The target is a bacterial DUF2200 domain-containing protein.

Target sequence: MNARLFAMRFADLYPAYVNKAEGKGRTRDEVDTIIAYATGVSSEDLHALVEDPESSTTVGEFFDQATLPANAHLITGSVCGVKVQEVDDPTMKKIRILDELIDELAKGKAMEKILR

Starting binder sequence: MTEFERELEEVLEKAEEAVKPGVDPAIAEIVFFVKNFKESYKRADEASKKRIFRTMRLLREKFPDILN

Backbone model:
């Protein structure tokens, strides 16, 4: 199951994060800021990646190389029935940490509280 | 109801069936995105509707055992 998700192009999955936020009246800029915070990737590099139709960067590659924020241990919670802190696979855990933050955005949490 | 709206309802039903205690984190990831498609579609302009449709079809293609 993880292998199929990890093999997807990140640029193909990225619109799903944006769709989730925009469906609740939040913005693409807020999504990009959260992704940059959660992964250590600059907003500039993120935009270059997701806007390049020839980008081959996979979800697995993107998150394997991600650097979690210093306060990542404070990011806990359940997303769709799975507690983030209980995920064993290191790459999947990074993905689920981002999901928790995007879920908070979609629920209306202020950016300064999301960016711990 | 349009054909796309019917597909959204089908995908949402499958996603809701997939979430249960002990669910695989990869399945939870897919459900995380799918749960919001219907609401996002309602608020979407035409370009956003196309993106939602494309994303839905991609996820169904990659995860047919979950979303079909």

All structures and effects described here are computed predictions, not measurements.

The first variant combines R43S and F63I, and the predicted verdict is a loss. Binder R43, in helix 2, hydrogen-bonds to the backbone of target E22 and G23, while F63, in the loop after helix 3, rests against target M1, R4 and L5. Neither shorter replacement keeps a stable contact. Lost reach is a plausible cause at either site, and the starting design remains the parent.

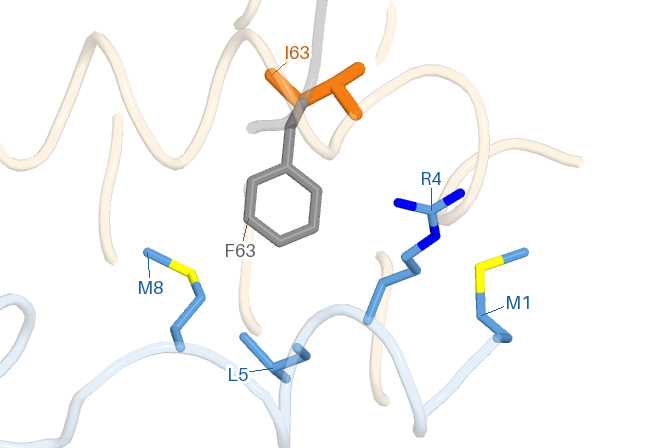
F63I beside target M1, R4, L5 and M8, with the old side chain in gray, the new one in orange and target residues in blue. Here and below, any dashes link polar atoms that lie close in one sampled model; only those that persist from model to model count as bonds in the text.

In this model, A47V appears to leave the binder no better or worse at binding the target. Neither alanine nor valine makes a lasting target contact from this helix 3 position, so the added bulk probably has nothing to engage. The change is not kept.

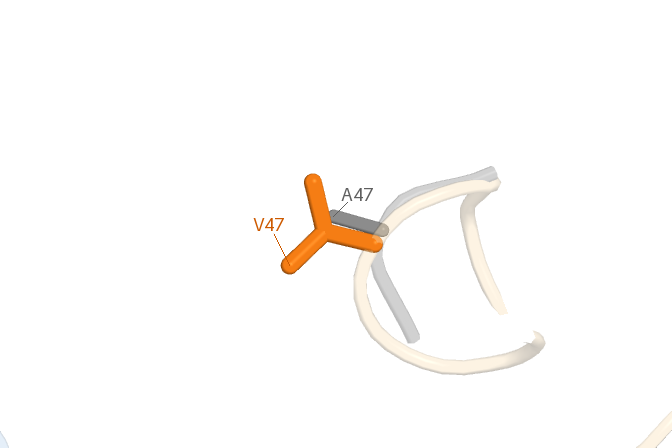
A47V, with the old binder overlaid on the new pose and no target residue near enough to be drawn.

The S40D variant preserves predicted binding. In helix 2, the serine's hydrogen bond to the backbone of target N19 gives way to an aspartate lying against target G23. Binder N36 and R51 gain hydrogen bonds to target K20 and N19, respectively, which may offset the loss. The parent stands.

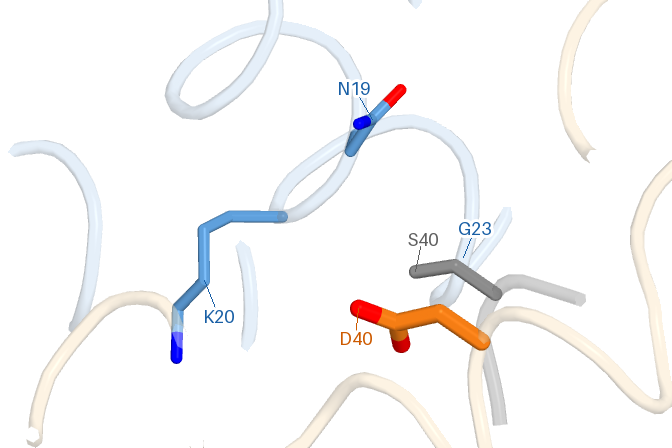
S40D near target N19, K20 and G23.

Provided E39D and S40T are both present, the binder's hold on the target is expected to tighten. Binder E39 only grazes target G23, and the shorter aspartate has no regular partner. T40 packs against target N19 in place of the serine's hydrogen bond, and helix 3 gains contacts with target M8, D12 and P15. The threonine's extra methyl group may improve the fit, but neither change is tested alone. This variant becomes the parent.

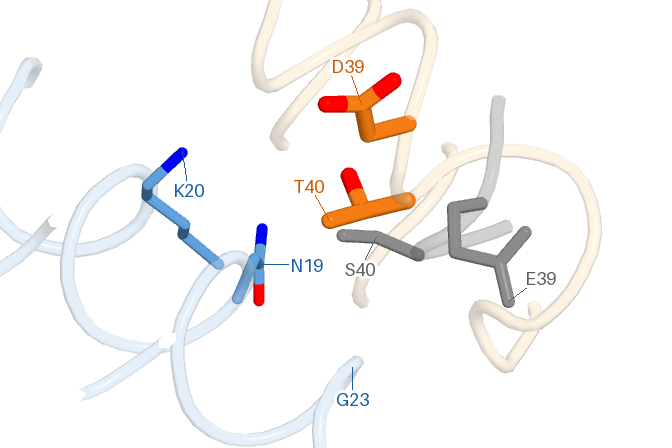
S40T and E39D near target N19, K20 and G23.

With V19A and T40S, predicted binding weakens. Binder V19, in helix 1, brushes target C80, and alanine gives up even that. S40 still lies against target N19, as the threonine does. Both changes remove nonpolar bulk, but the small shifts in contacts do not show which matters. Both are discarded.

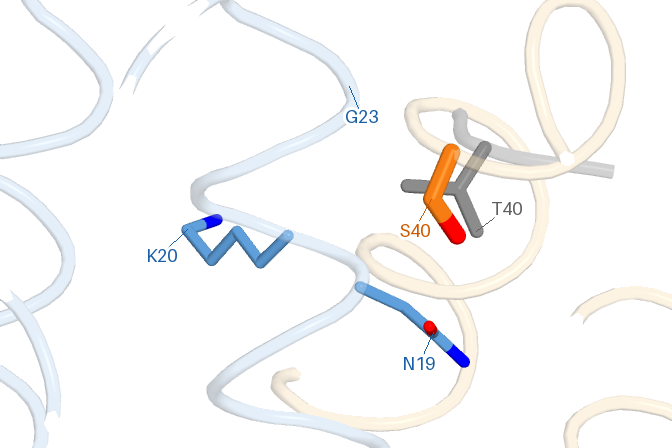
T40S near target N19, K20 and G23.

Once A28I and F63E are introduced, the design becomes a weaker binder in the model. In helix 2, I28 meets target C80 and R96 instead of V82, and nearby binder P25 loses target V82 and V87. E63 retains only a glancing contact with target R4, giving up M1 and L5. Crowding at 28 and a charge replacing the ring at 63 could each contribute. The parent is unchanged.

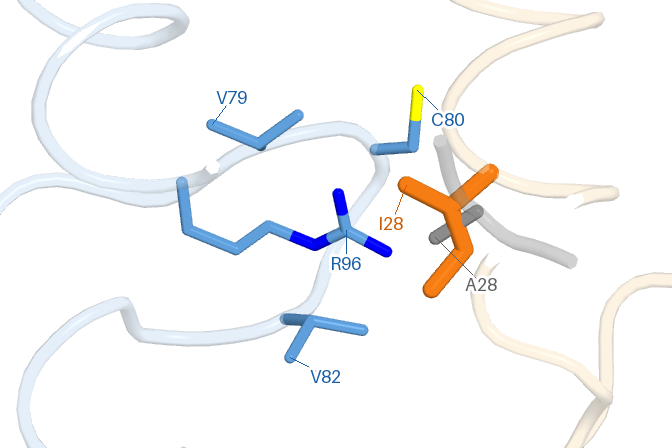
A28I among target V79, C80, V82 and R96.

The next variant pairs V19N with K62M, and the predicted verdict is a large gain. The binder's new asparagine turns a marginal contact with target C80 into a hydrogen bond to its backbone, which a valine side chain cannot form. In helix 3, M62 keeps the backbone hydrogen bond to target R4 and packs against R4 rather than M8. Removing a positive charge beside that arginine may also help, though the two contributions cannot be separated. Both changes pass into the new parent.

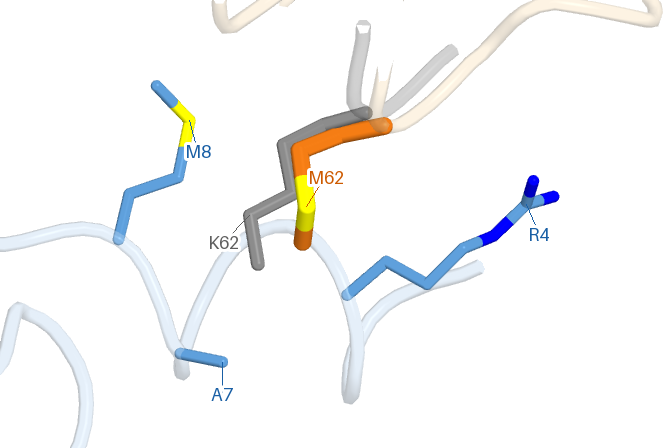
K62M beside target R4, A7 and M8.

V31I with T55A appears to leave the binder worse at binding the target in this model. I31 sits against target C80 much as valine does, but the hydrogen bond from binder N19 to C80 disappears, perhaps displaced by the larger side chain. In helix 3, A55 lacks the hydroxyl that bonds T55 to the backbone of target D12. Either loss could explain the result, and neither change is retained.

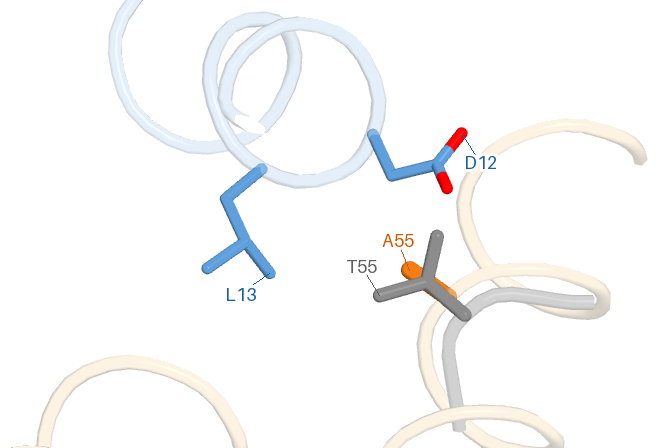
T55A beside target D12 and L13.

For the variant carrying A28L and E29L, predicted binding is greatly diminished. Binder E29 forms a salt bridge with target R96 and lies against L5 and I95. Leucine cannot pair with the arginine and contacts target L5 and L13 instead. L28 spreads across target C80, V82 and R96, while binder N19 again loses its bond to C80. The added nonpolar contact, and relief from the like charge of target D99, apparently fail to compensate. The parent stays.

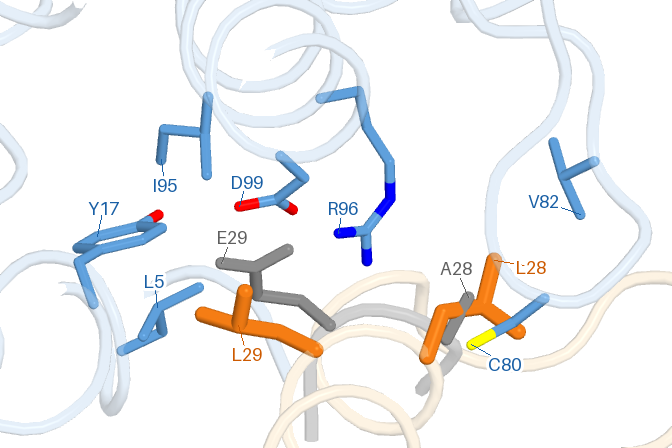
E29L and A28L among target L5, Y17, C80, V82, I95, R96 and D99.

Provided R51Y is present, the binder's grip is predicted to tighten. The arginine in helix 3 rests on target P15. Tyrosine covers both P15 and A16 and hydrogen-bonds to the backbone of target D12 and A16. A flat ring with a hydroxyl seems well suited to this helical surface, where small side chains leave the backbone accessible. The gain comes even though binder T55 loses its bond to target D12 and T40 its contact with target N19. This single change defines the new parent.

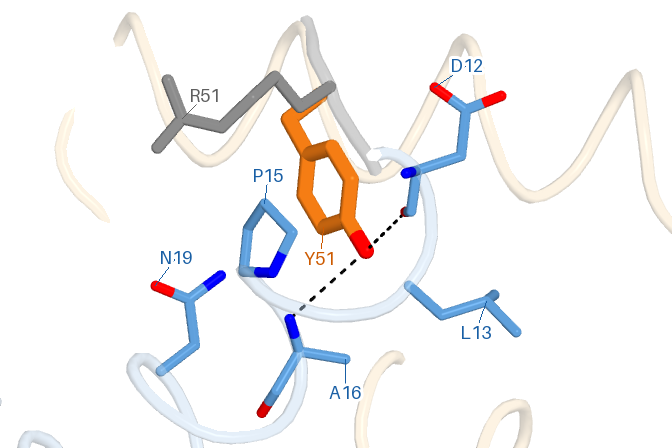
R51Y near target D12, L13, P15, A16 and N19.

With F33M and I66P, modelled binding weakens sharply. Binder F33, in helix 2, lies against target L13, A16 and Y17. Methionine keeps L13 and reaches M8 but leaves the other two, suggesting that a flexible chain fills this site less well than a ring. P66 loses the isoleucine's faint contact with target M1 and may reshape the end of the binder, where M62 loses its bond to target R4 and F63 its contact with M1. The pair is dropped.

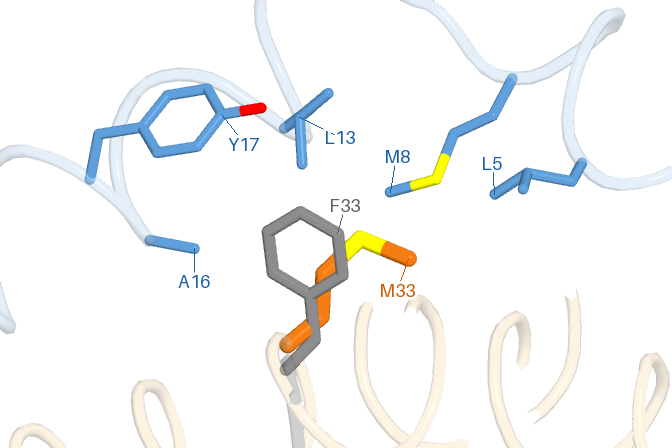
F33M among target L5, M8, L13, A16 and Y17.

Once Y51Q and L58I are introduced, the design is expected to be a much weaker binder. Q51 keeps only the contact with target P15, losing the packing on A16 and the tyrosine's hydrogen bonds. I58 still meets target M8 and adds D12, while binder R54 comes close to the like charge of target R9. Given the earlier gain from R51Y alone, removing the tyrosine is the likelier cause, although L58I may contribute. The parent is retained.

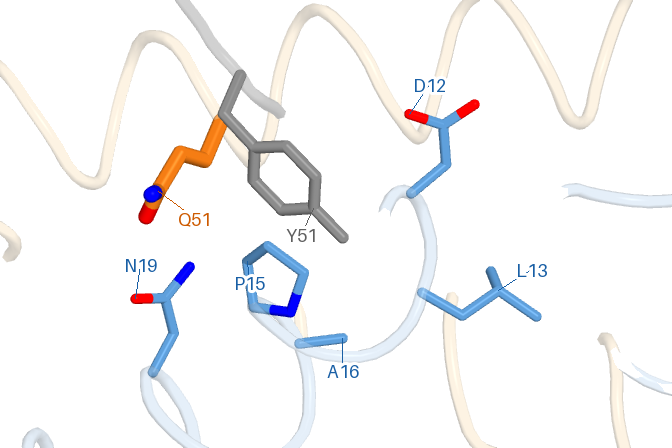
Y51Q near target D12, L13, P15, A16 and N19.

For F37K, the predicted verdict is a large loss. In the parent, this helix 2 phenylalanine packs against target A16. The variant cannot be placed reliably on the target, so its contacts are unknown. A charged lysine may be costly beside the nonpolar alanine, or may disturb the binder's own packing. The change is not carried forward.

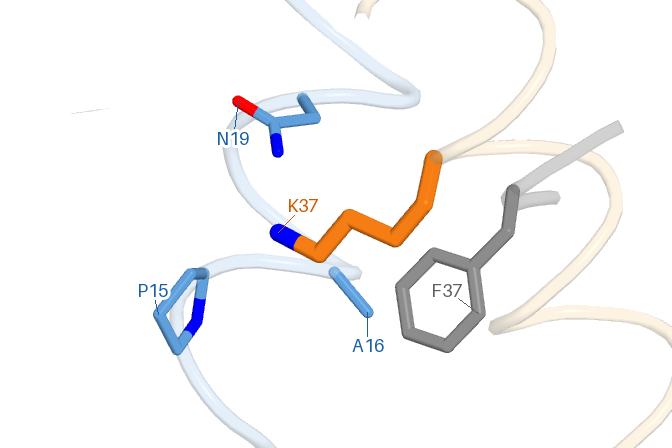
F37K near target P15, A16 and N19.

In this model, I27K with F63E leaves the binder far worse at binding the target. K27, in helix 2, loses the isoleucine's light contact with target M1. E63 forms a salt bridge and a backbone hydrogen bond with target R4 but gives up M1 and L5, and binder D65 loses its own bridge to R4. The glutamate thus seems to replace an existing charge pair while sacrificing nonpolar contact, though the lysine may share responsibility. Neither change is kept.

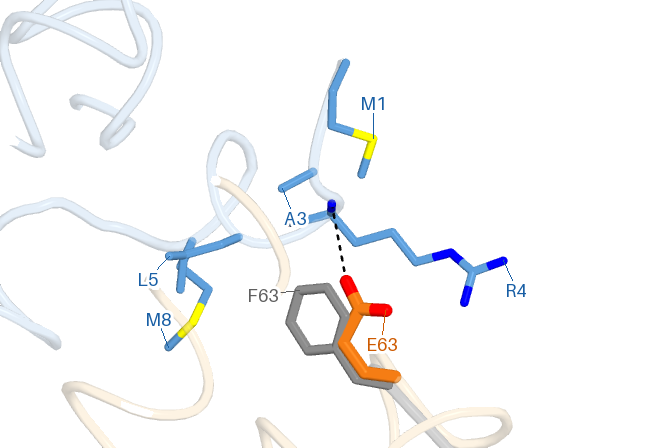
F63E beside target M1, A3, R4, L5 and M8.

The F63Y variant preserves predicted binding. Tyrosine still packs against target R4 and L5 and adds hydrogen bonds to their backbone, while both this position and binder A26 lose contact with target M1. The exchange appears roughly even, suggesting that either aromatic ring serves here. The parent keeps phenylalanine.

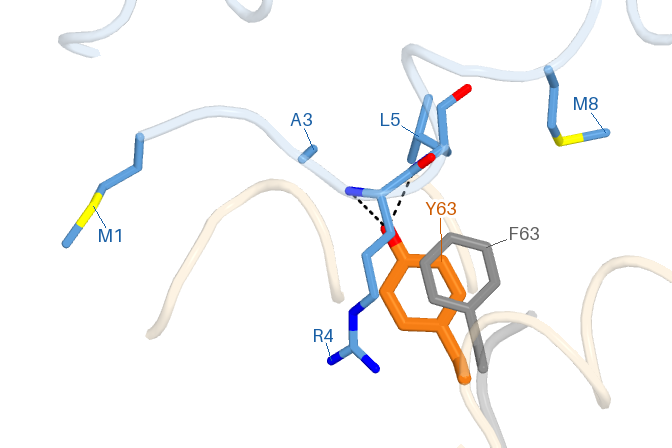
F63Y beside target M1, A3, R4, L5 and M8.

Provided P25R accompanies F63Y, the binder's hold is expected to loosen greatly. Binder P25, at the start of helix 2, nestles against target V87 and M92. The variant has no dependable binding arrangement from which to read contacts. Because F63Y alone is neutral, P25R is the probable cause, with a long, charged side chain fitting poorly where a compact proline meets nonpolar residues. The parent is unchanged.

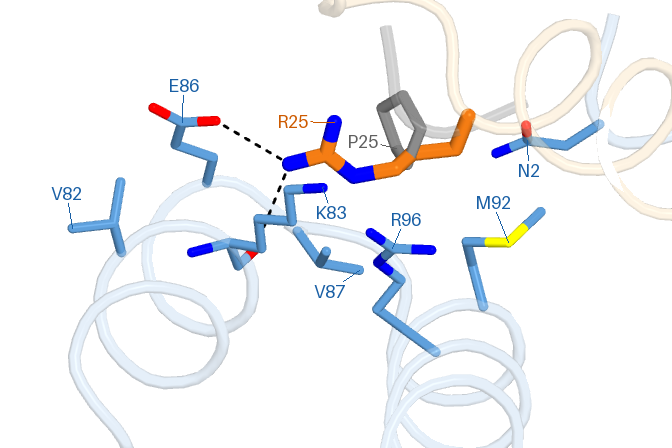
P25R near target N2, V82, K83, E86, V87, M92 and R96.

With L59M, predicted binding holds steady. Leucine and methionine both pack against target M8 from helix 3, and binder T40 regains its contact with target N19. The site appears to accept either similarly sized nonpolar side chain, and the change is not adopted.

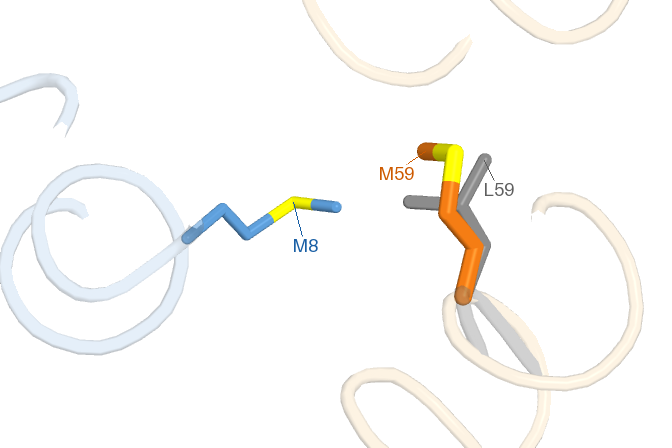
L59M beside target M8.

The best design overall is the R51Y variant, which carries V19N, E39D, S40T, R51Y and K62M. It is predicted to bind far better than the starting design, with a confidently modelled interface.

Final binder sequence: MTEFERELEEVLEKAEEANKPGVDPAIAEIVFFVKNFKDTYKRADEASKKYIFRTMRLLREMFPDILN

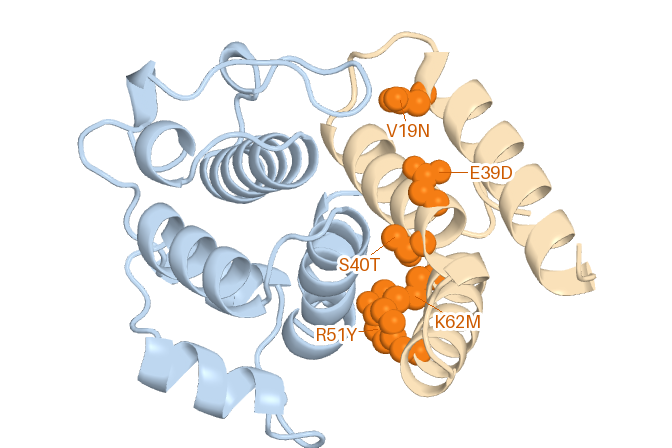
The whole final complex, with the target in pale blue, the binder in pale orange and side chains that differ from the start as orange spheres.

Against this target, the predictions favor an aromatic core on binder helix 2, with F33 and F37 against target A16 and F32 spanning Y17, K20, V79 and C80. On helix 3 they favor tyrosine at 51, which combines packing with hydrogen bonds to the target backbone and gives the clearest gain from a single change. Target M8 is served by nonpolar residues at binder 58, 59 and 62, and the region around target R4 and L5 by phenylalanine or tyrosine at 63. Near target V82, V87 and M92, the compact binder residues P25 and A28 appear preferable.

The favored design surrounds this packing with polar contacts. Binder N19 bonds to the backbone of target C80, and binder E29, R54 and D65 pair with target R96, D12 and R4, respectively, although none of these is tested in isolation. Binder positions 40, 47 and 59 tolerate the single changes tried. The predictions argue against lysine at 37 and arginine at 25. Less firmly, because the evidence comes from paired changes, they also disfavor added bulk at 28 or 31, removing the charge at 29, and losing the ring at 33, 51 or 63.